Reshaping a minibinder against the ModABC ATP-binding protein

The target was the ATP-binding protein of the Campylobacter molybdenum ABC transporter ModABC, possibly just one domain of it.

Target sequence: MIHFHCQKSFDGFKLDLEFKINNGEFVALYGKSGSGKSTILRLLAGFDKPDSGAISSDGAIYYNKDIFLPPQKRNIGYLFQDYALFPNMSVIQNLLFAKNDIKFATELLELAELLEFQNAYPHTLSGGQKQRTALARALMRRPKILLLDEPLSALDAKLRIKLQDYLSQIHKKYNMSIILVSHDKHEIYRLANHIYEIDNGKIIQSGTPKELFLNSNLDQNINLLATILEINSQSITCEYANQIYKIPATNINKFKIGDTITLSTQISNLKVDI

The starting design was a helical minibinder of 69 residues: MSISEKLQKLIEEIEKEPEENRKKILKKFLKKEKDTYVHYVLKVILSERPEYGDLFKEVSKYLEELKKQ

Predicted structure:
Amino acid sequence: MIHFHCQKSFDGFKLDLEFKINNGEFVALYGKSGSGKSTILRLLAGFDKPDSGAISSDGAIYYNKDIFLPPQKRNIGYLFQDYALFPNMSVIQNLLFAKNDIKFATELLELAELLEFQNAYPHTLSGGQKQRTALARALMRRPKILLLDEPLSALDAKLRIKLQDYLSQIHKKYNMSIILVSHDKHEIYRLANHIYEIDNGKIIQSGTPKELFLNSNLDQNINLLATILEINSQSITCEYANQIYKIPATNINKFKIGDTITLSTQISNLKVDI
Amino acid sequence: MSISEKLQKLIEEIEKEPEENRKKILKKFLKKEKDTYVHYVLKVILSERPEYGDLFKEVSKYLEELKKQ
């Protein structure tokens, strides 16, 4: 069990929060940019020092009034948004930099679907392949805790799903605790089993993805952002998700071509069609 | 030069030297590199190897001193 209870102040920002993570949980830290999510990861990893409080994992003290355990001893893997693969090392060489364990490196590359690229260099890889390589490198020291700082933000939707599937497989196979910093509800809903919502350095709510993100009340509205393409006397032609719709409208003088508008309906009006 | 290239060059330079010279190389790099994001990525790389613990401390110390200006 990870127990985090820390205070940290700097340049107009104050972090003061407490949370617990059970062993083997996949937890998300959710919130806006600048809410303190990445600071929490840095404090937990020992890359930054809290002003006060305590951090522990499985009875081992990482930080308190008297102790500051260095990062190398915290048994933590860390993957940040912009990974740094060594460009003059192959895929396998990048993994072995972290630890010289060829059997485990091969296992991780097989799981990542990168075994055939083990002798390739980073510049020949897709963005998703680079990210899976960087993740495999973070696992080379067999961490009990994996910290992910917006690992998918630079990827298009197809590559995000593939990396999400890989993360899910790693979590299941190695039974590690994972903390994901993200602002993407879709990603969190697919991966996490618990969420801490962070705002302005504080936890404002927590729960499962279903409790916090699922809109299951049929009377609730769904709101779709669309772009105006044409304006007619009784209608607006707009684009949503690469589809073009003609929507009845009044007060057309308020709209301009190129404006963003909201199309709204109740969830009960939607029907799944294949 | 990308972040990855800068940091690979730094690590290669450090690995060529005996331990007593490594802090000097690192301090020289820190004076030249002003981007704190590069310093953060460097801390992550240094944390991957137990033998880099003293170098990690030097980066942390440097960043603490910058905050006090």

Helix 3 of the binder supplied most of the interface, lying across the target's F47, Y78, F80, F86 and F97 and forming a salt bridge with target R137. Helix 1 ran along the target loop from L85 to N88, and helix 4 reached target F47 and P71.

All structures here were computed, and each verdict reflects a predicted interface score, not a measured affinity. Every step mutated the incumbent, the best design so far, and was compared with it. Mutations always refer to the binder.

The first step was L46Q, at a helix 3 leucine that only grazed target Q72. The variant was far inferior by the score and could not be placed on the target with confidence. So faint a contact does not explain this; the leucine may have supported the binder's own core.

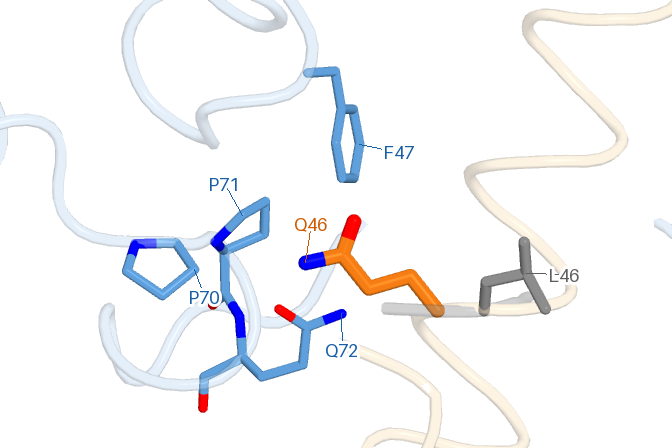
L46Q overlaid on the incumbent's pose near target F47, P71 and Q72, with the old side chain gray, the new one orange and target residues blue. These views use one predicted model apiece and draw its polar contacts as dashes; the description keeps to bonds found in a majority of the models.

Step 2 was Q8L+I11Y+K43R+F56R. Q8 had lain along target F86, P87 and N88, hydrogen bonding to the N88 backbone, and I11 had touched target F97. K43 had bonded to the backbone of target F47, while F56 rested on target F47 and P71. By the score, the result was far inferior. No reliable pose emerged, and no single mutation could be blamed.

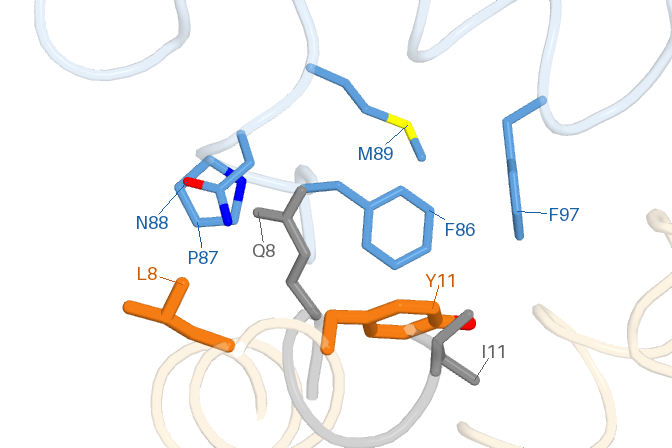
Q8L+I11Y beside target F86, P87, N88 and F97.

Step 3, K43Q+G53A, replaced that backbone-bonding lysine and a helix 4 glycine that brushed target Q72. The pair proved superior by the score and became the incumbent. Q43 kept the backbone bond, leaned on target F47 and added a hydrogen bond to target R42. A53 still only brushed Q72, and binder Y40 shifted from target Y78 to F80. Removing a positive charge near R42 may have helped, as may alanine's preference for helices, but the two were not separated.

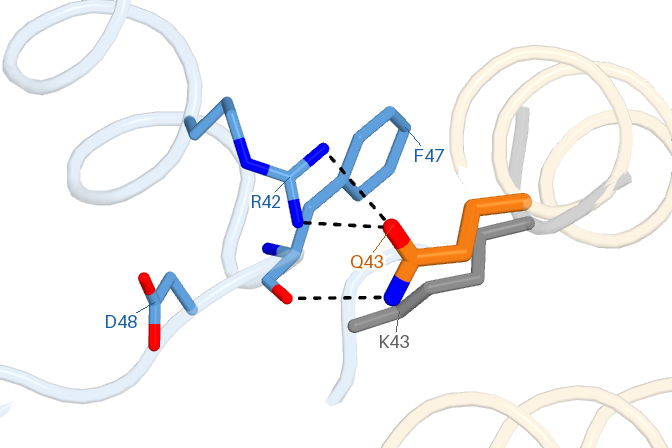
K43Q with target R42, F47 and D48.

Step 4 combined I3K+Q8G+I11V+A53L. I3 and A53 had been marginal neighbors of target D82 and Q72, respectively, Q8 held the N88 loop, and I11 now touched target F86 and F97. The variant was level by the score, so the incumbent stayed. G8 gave up the hydrogen bond, V11 kept both aromatic partners, and L53 reached target P70 and Q72. Either these changes mattered little or gains offset losses.

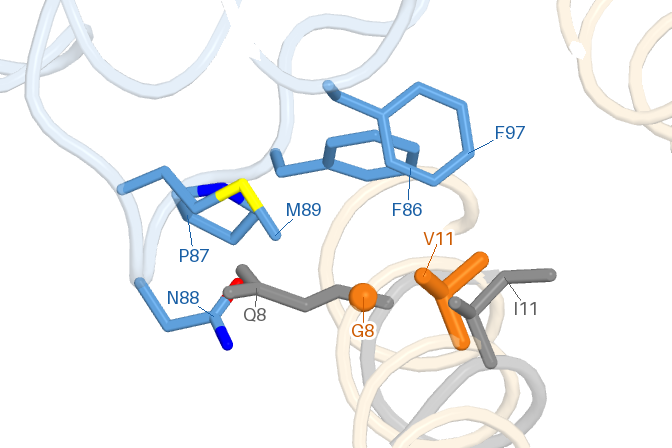
Q8G+I11V near target F86, N88 and F97.

Step 5, F56Y, added a hydroxyl to the helix 4 ring resting on target F47 and P71. This was far inferior by the score. Y56 kept those partners and reached target Q72, but binder Q43 lost its hydrogen bonds to target R42 and F47. The longer side chain probably crowded the site and disturbed its neighbors.

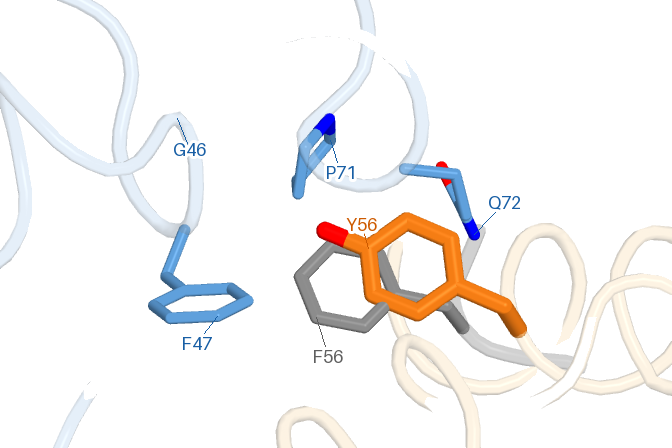
F56Y among target F47, P71 and Q72.

In step 6, R49L+A53G changed a loop arginine lying against target F97 and restored the glycine near target Q72. The score rated the pair far inferior. L49 still touched F97, but other contacts disappeared: binder Y40 with target F80, I45 with target F97, and E48 with target A98. An altered loop or a more flexible helix 4 could have unsettled helix 3.

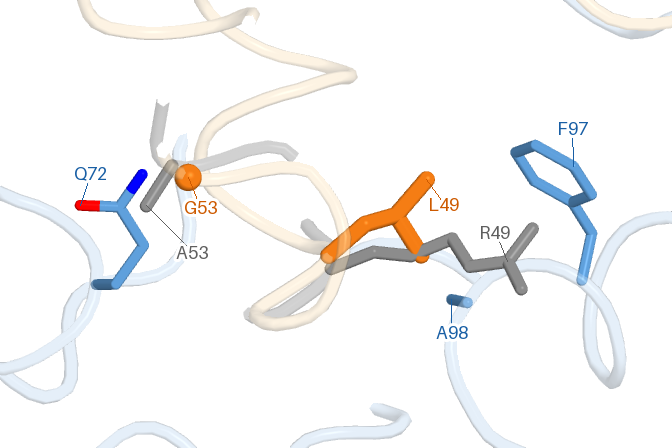
R49L+A53G with target Q72, F97 and A98.

Step 7, I11L, swapped the helix 1 isoleucine against target F86 and F97 for its isomer. It was inferior by the score. Leucine touched the same rings, though binder Q43 no longer leaned on target F47. The contacts explain little, but since valine had been tolerated in step 4, the position may suit a side chain branched close to the backbone.

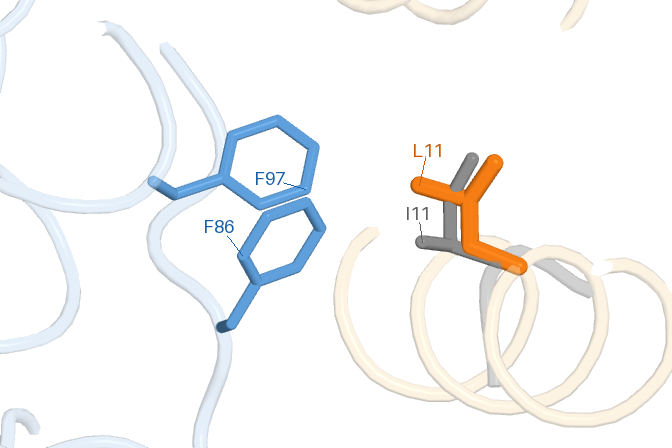
I11L against target F86 and F97.

Step 8, F56I, returned to the phenylalanine on target F47 and P71. Superior by the score, this variant became the incumbent. I56 kept both partners, while farther along the binder S60 gained a hydrogen bond to the target F47 backbone and E64 a salt bridge with target K8. A smaller hydrophobic side chain plausibly let helix 4 settle closer.

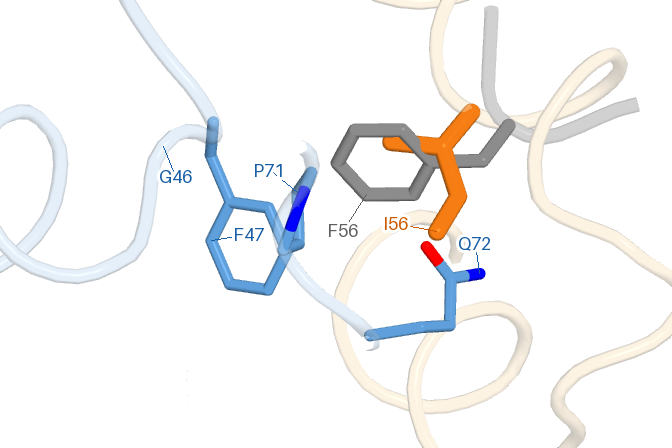
F56I beside target F47, P71 and Q72.

Step 9 was V41H+K57E. V41, on helix 3, had touched target F80, and K57 had no lasting target contact. The score showed essentially no change, and neither mutation was kept. H41 spread across target F80, D82 and A84, but binder Y37 lost a hydrogen bond to the D82 backbone, perhaps canceling the gain. E57 stayed clear of the target.

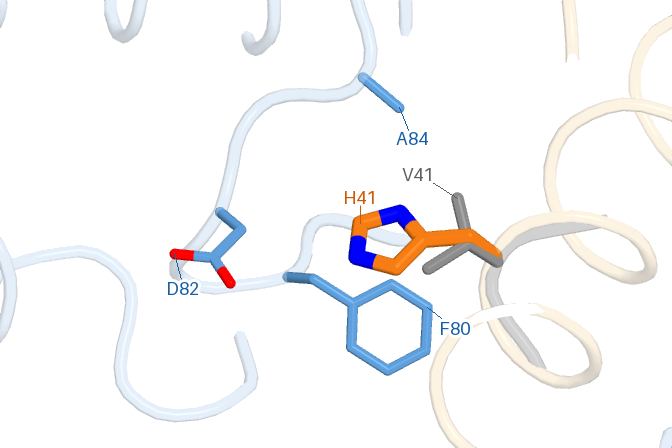
V41H with target F80, D82 and A84.

Step 10, I45R, put a charge in place of the helix 3 isoleucine that met target F86 and F97. The outcome was inferior by the score. R45 kept F86, lost F97 and came close to target R137, while binder P50 left target R141. Repulsion between R45 and R137, along with poorer hydrophobic cover, was the likely cost.

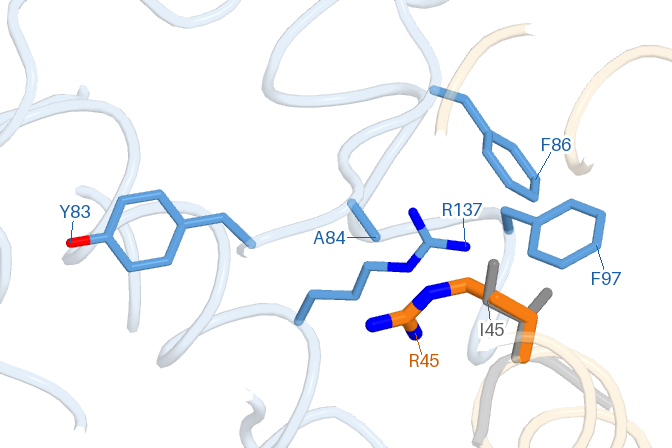
I45R near target F86, F97 and R137.

Step 11 brought I14L+V41H+Q43V+E48F. I14 had no steady target partner, V41 touched target F80, and Q43 bonded to target R42 and F47. E48 lay against target A98 and formed the salt bridge with target R137. The combination was superior by the score, and all four mutations entered the incumbent.

F48 nestled among target F97, A98, R137 and A138, with a backbone hydrogen bond to target R141. V43 lay against target F47 and P71, H41 again spanned target F80, D82 and A84, and L14 remained off the interface. Binder E12 also gained a hydrogen bond to target N88. Burying more nonpolar surface may have outweighed the lost polar bonds, although no mutation was tested alone.

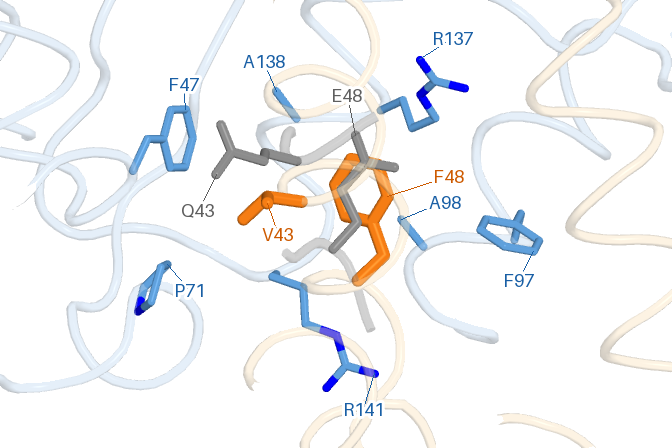
E48F+Q43V with target F47, P71, F97, A98, R137 and A138.

Step 12 was E5K+H41M+F48A+P50A. E5 had skimmed target P87, H41 covered the target's F80 patch, F48 sat between target F97 and R137, and P50 touched target R141. By the score this was far inferior, with no trustworthy placement of the binder. Losing the large ring at 48 was a plausible cause, though the other mutations could have contributed.

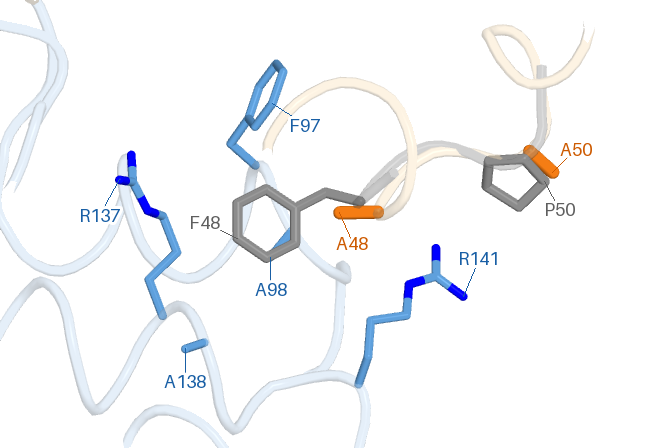
F48A+P50A overlaid on the incumbent's pose near target F97, R137 and R141.

Step 13 was Q8D+Y40D+H41I+I56Y. Q8 had held target P87 and N88, and Y40 had covered target R42, F47, D48 and F80, hydrogen bonding to D48. H41 lay on target F80, D82 and A84, and I56 on target P71 and Q72. The variant came out far inferior by the score, and its pose was uncertain. Aspartate at 40 would remove a broad ring and bring like charge near target D48, and tyrosine at 56 had already fared badly, so several causes were possible.

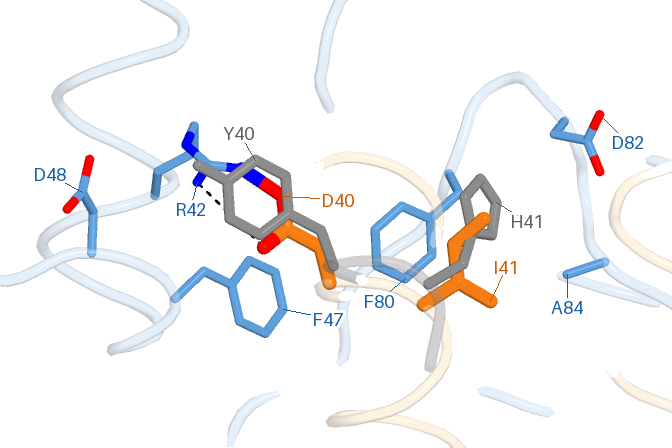
Y40D+H41I with target R42, F47, D48, F80 and D82.

Step 14, I56W, enlarged the residue touching target P71 and Q72. The score judged it far inferior. W56 retained both and added target P70, so touching more of the target was no guarantee of improvement. As with tyrosine, the bulk probably hindered the seating of helix 4.

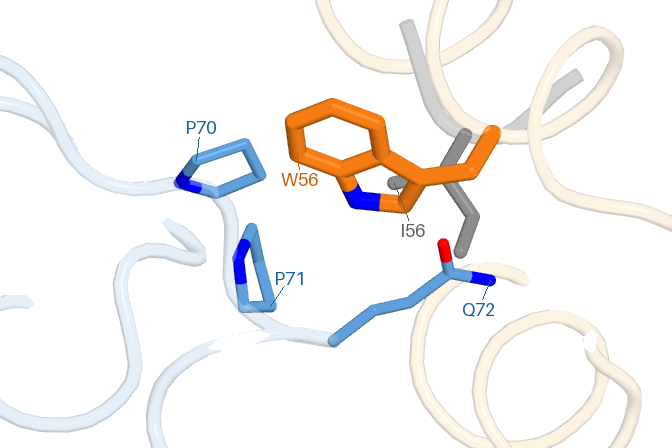
I56W against target P70, P71 and Q72.

Step 15 was L7R+I45W+F48M+E64Q. L7 had brushed target A84 and F86, and E64 target K49. I45 rested on target F86 and F97, with F48 beside it among target F97, A98, R137 and A138. This variant was far inferior by the score and yielded no dependable complex. Crowding at 45, a lost ring at 48 or a new charge near the hydrophobic patch could each have been responsible.

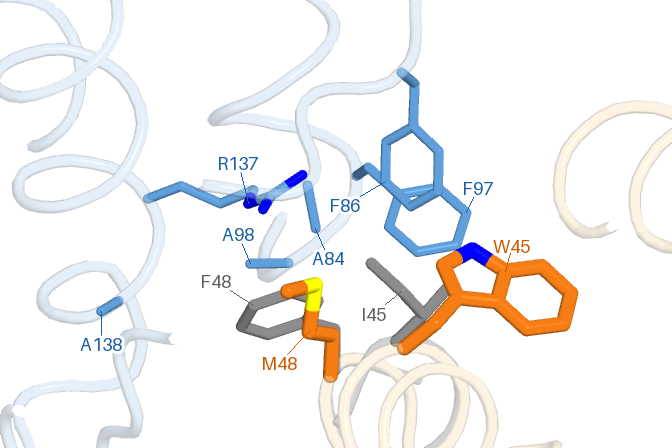
F48M+I45W near target F86, F97, A98 and R137.

The best design was therefore the one from step 11, carrying I14L+V41H+K43V+E48F+G53A+F56I relative to the start. It was far superior to the starting design by the score, and its interface was predicted with confidence.

Final sequence: MSISEKLQKLIEELEKEPEENRKKILKKFLKKEKDTYVHYHLVVILSFRPEYADLIKEVSKYLEELKKQ

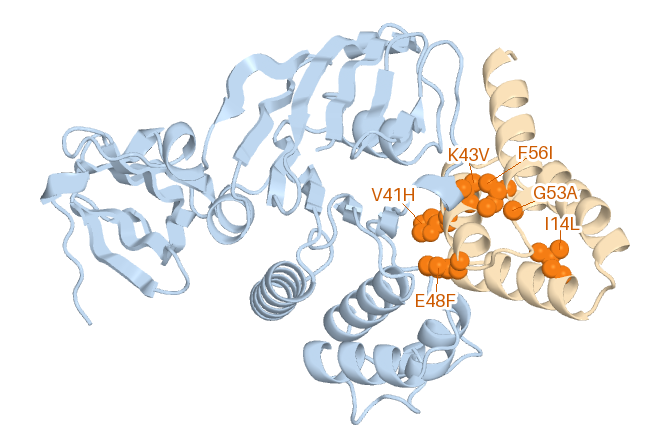
The final complex, with the target pale blue, the binder pale orange and side chains differing from the start as orange spheres.

The predictions favored a largely hydrophobic helix 3 face over the target's aromatic residues. Binder Y40 and V44 covered target F47 and F80, while isoleucines at 11 and 45 met target F86 and F97. The best model also had a ring at 48 beside target F97 and R137, valine at 43 and histidine at 41, though these were adopted together. At 56, next to target P71, compact isoleucine was preferred. Binder S4, Q8, E12 and Y37 supplied hydrogen bonds along the target loop from D82 to N88.

The predictions disfavored tyrosine or tryptophan at 56, a positive charge at 45 near target R137, leucine at 11, and glutamine in place of L46, even though that leucine scarcely met the target.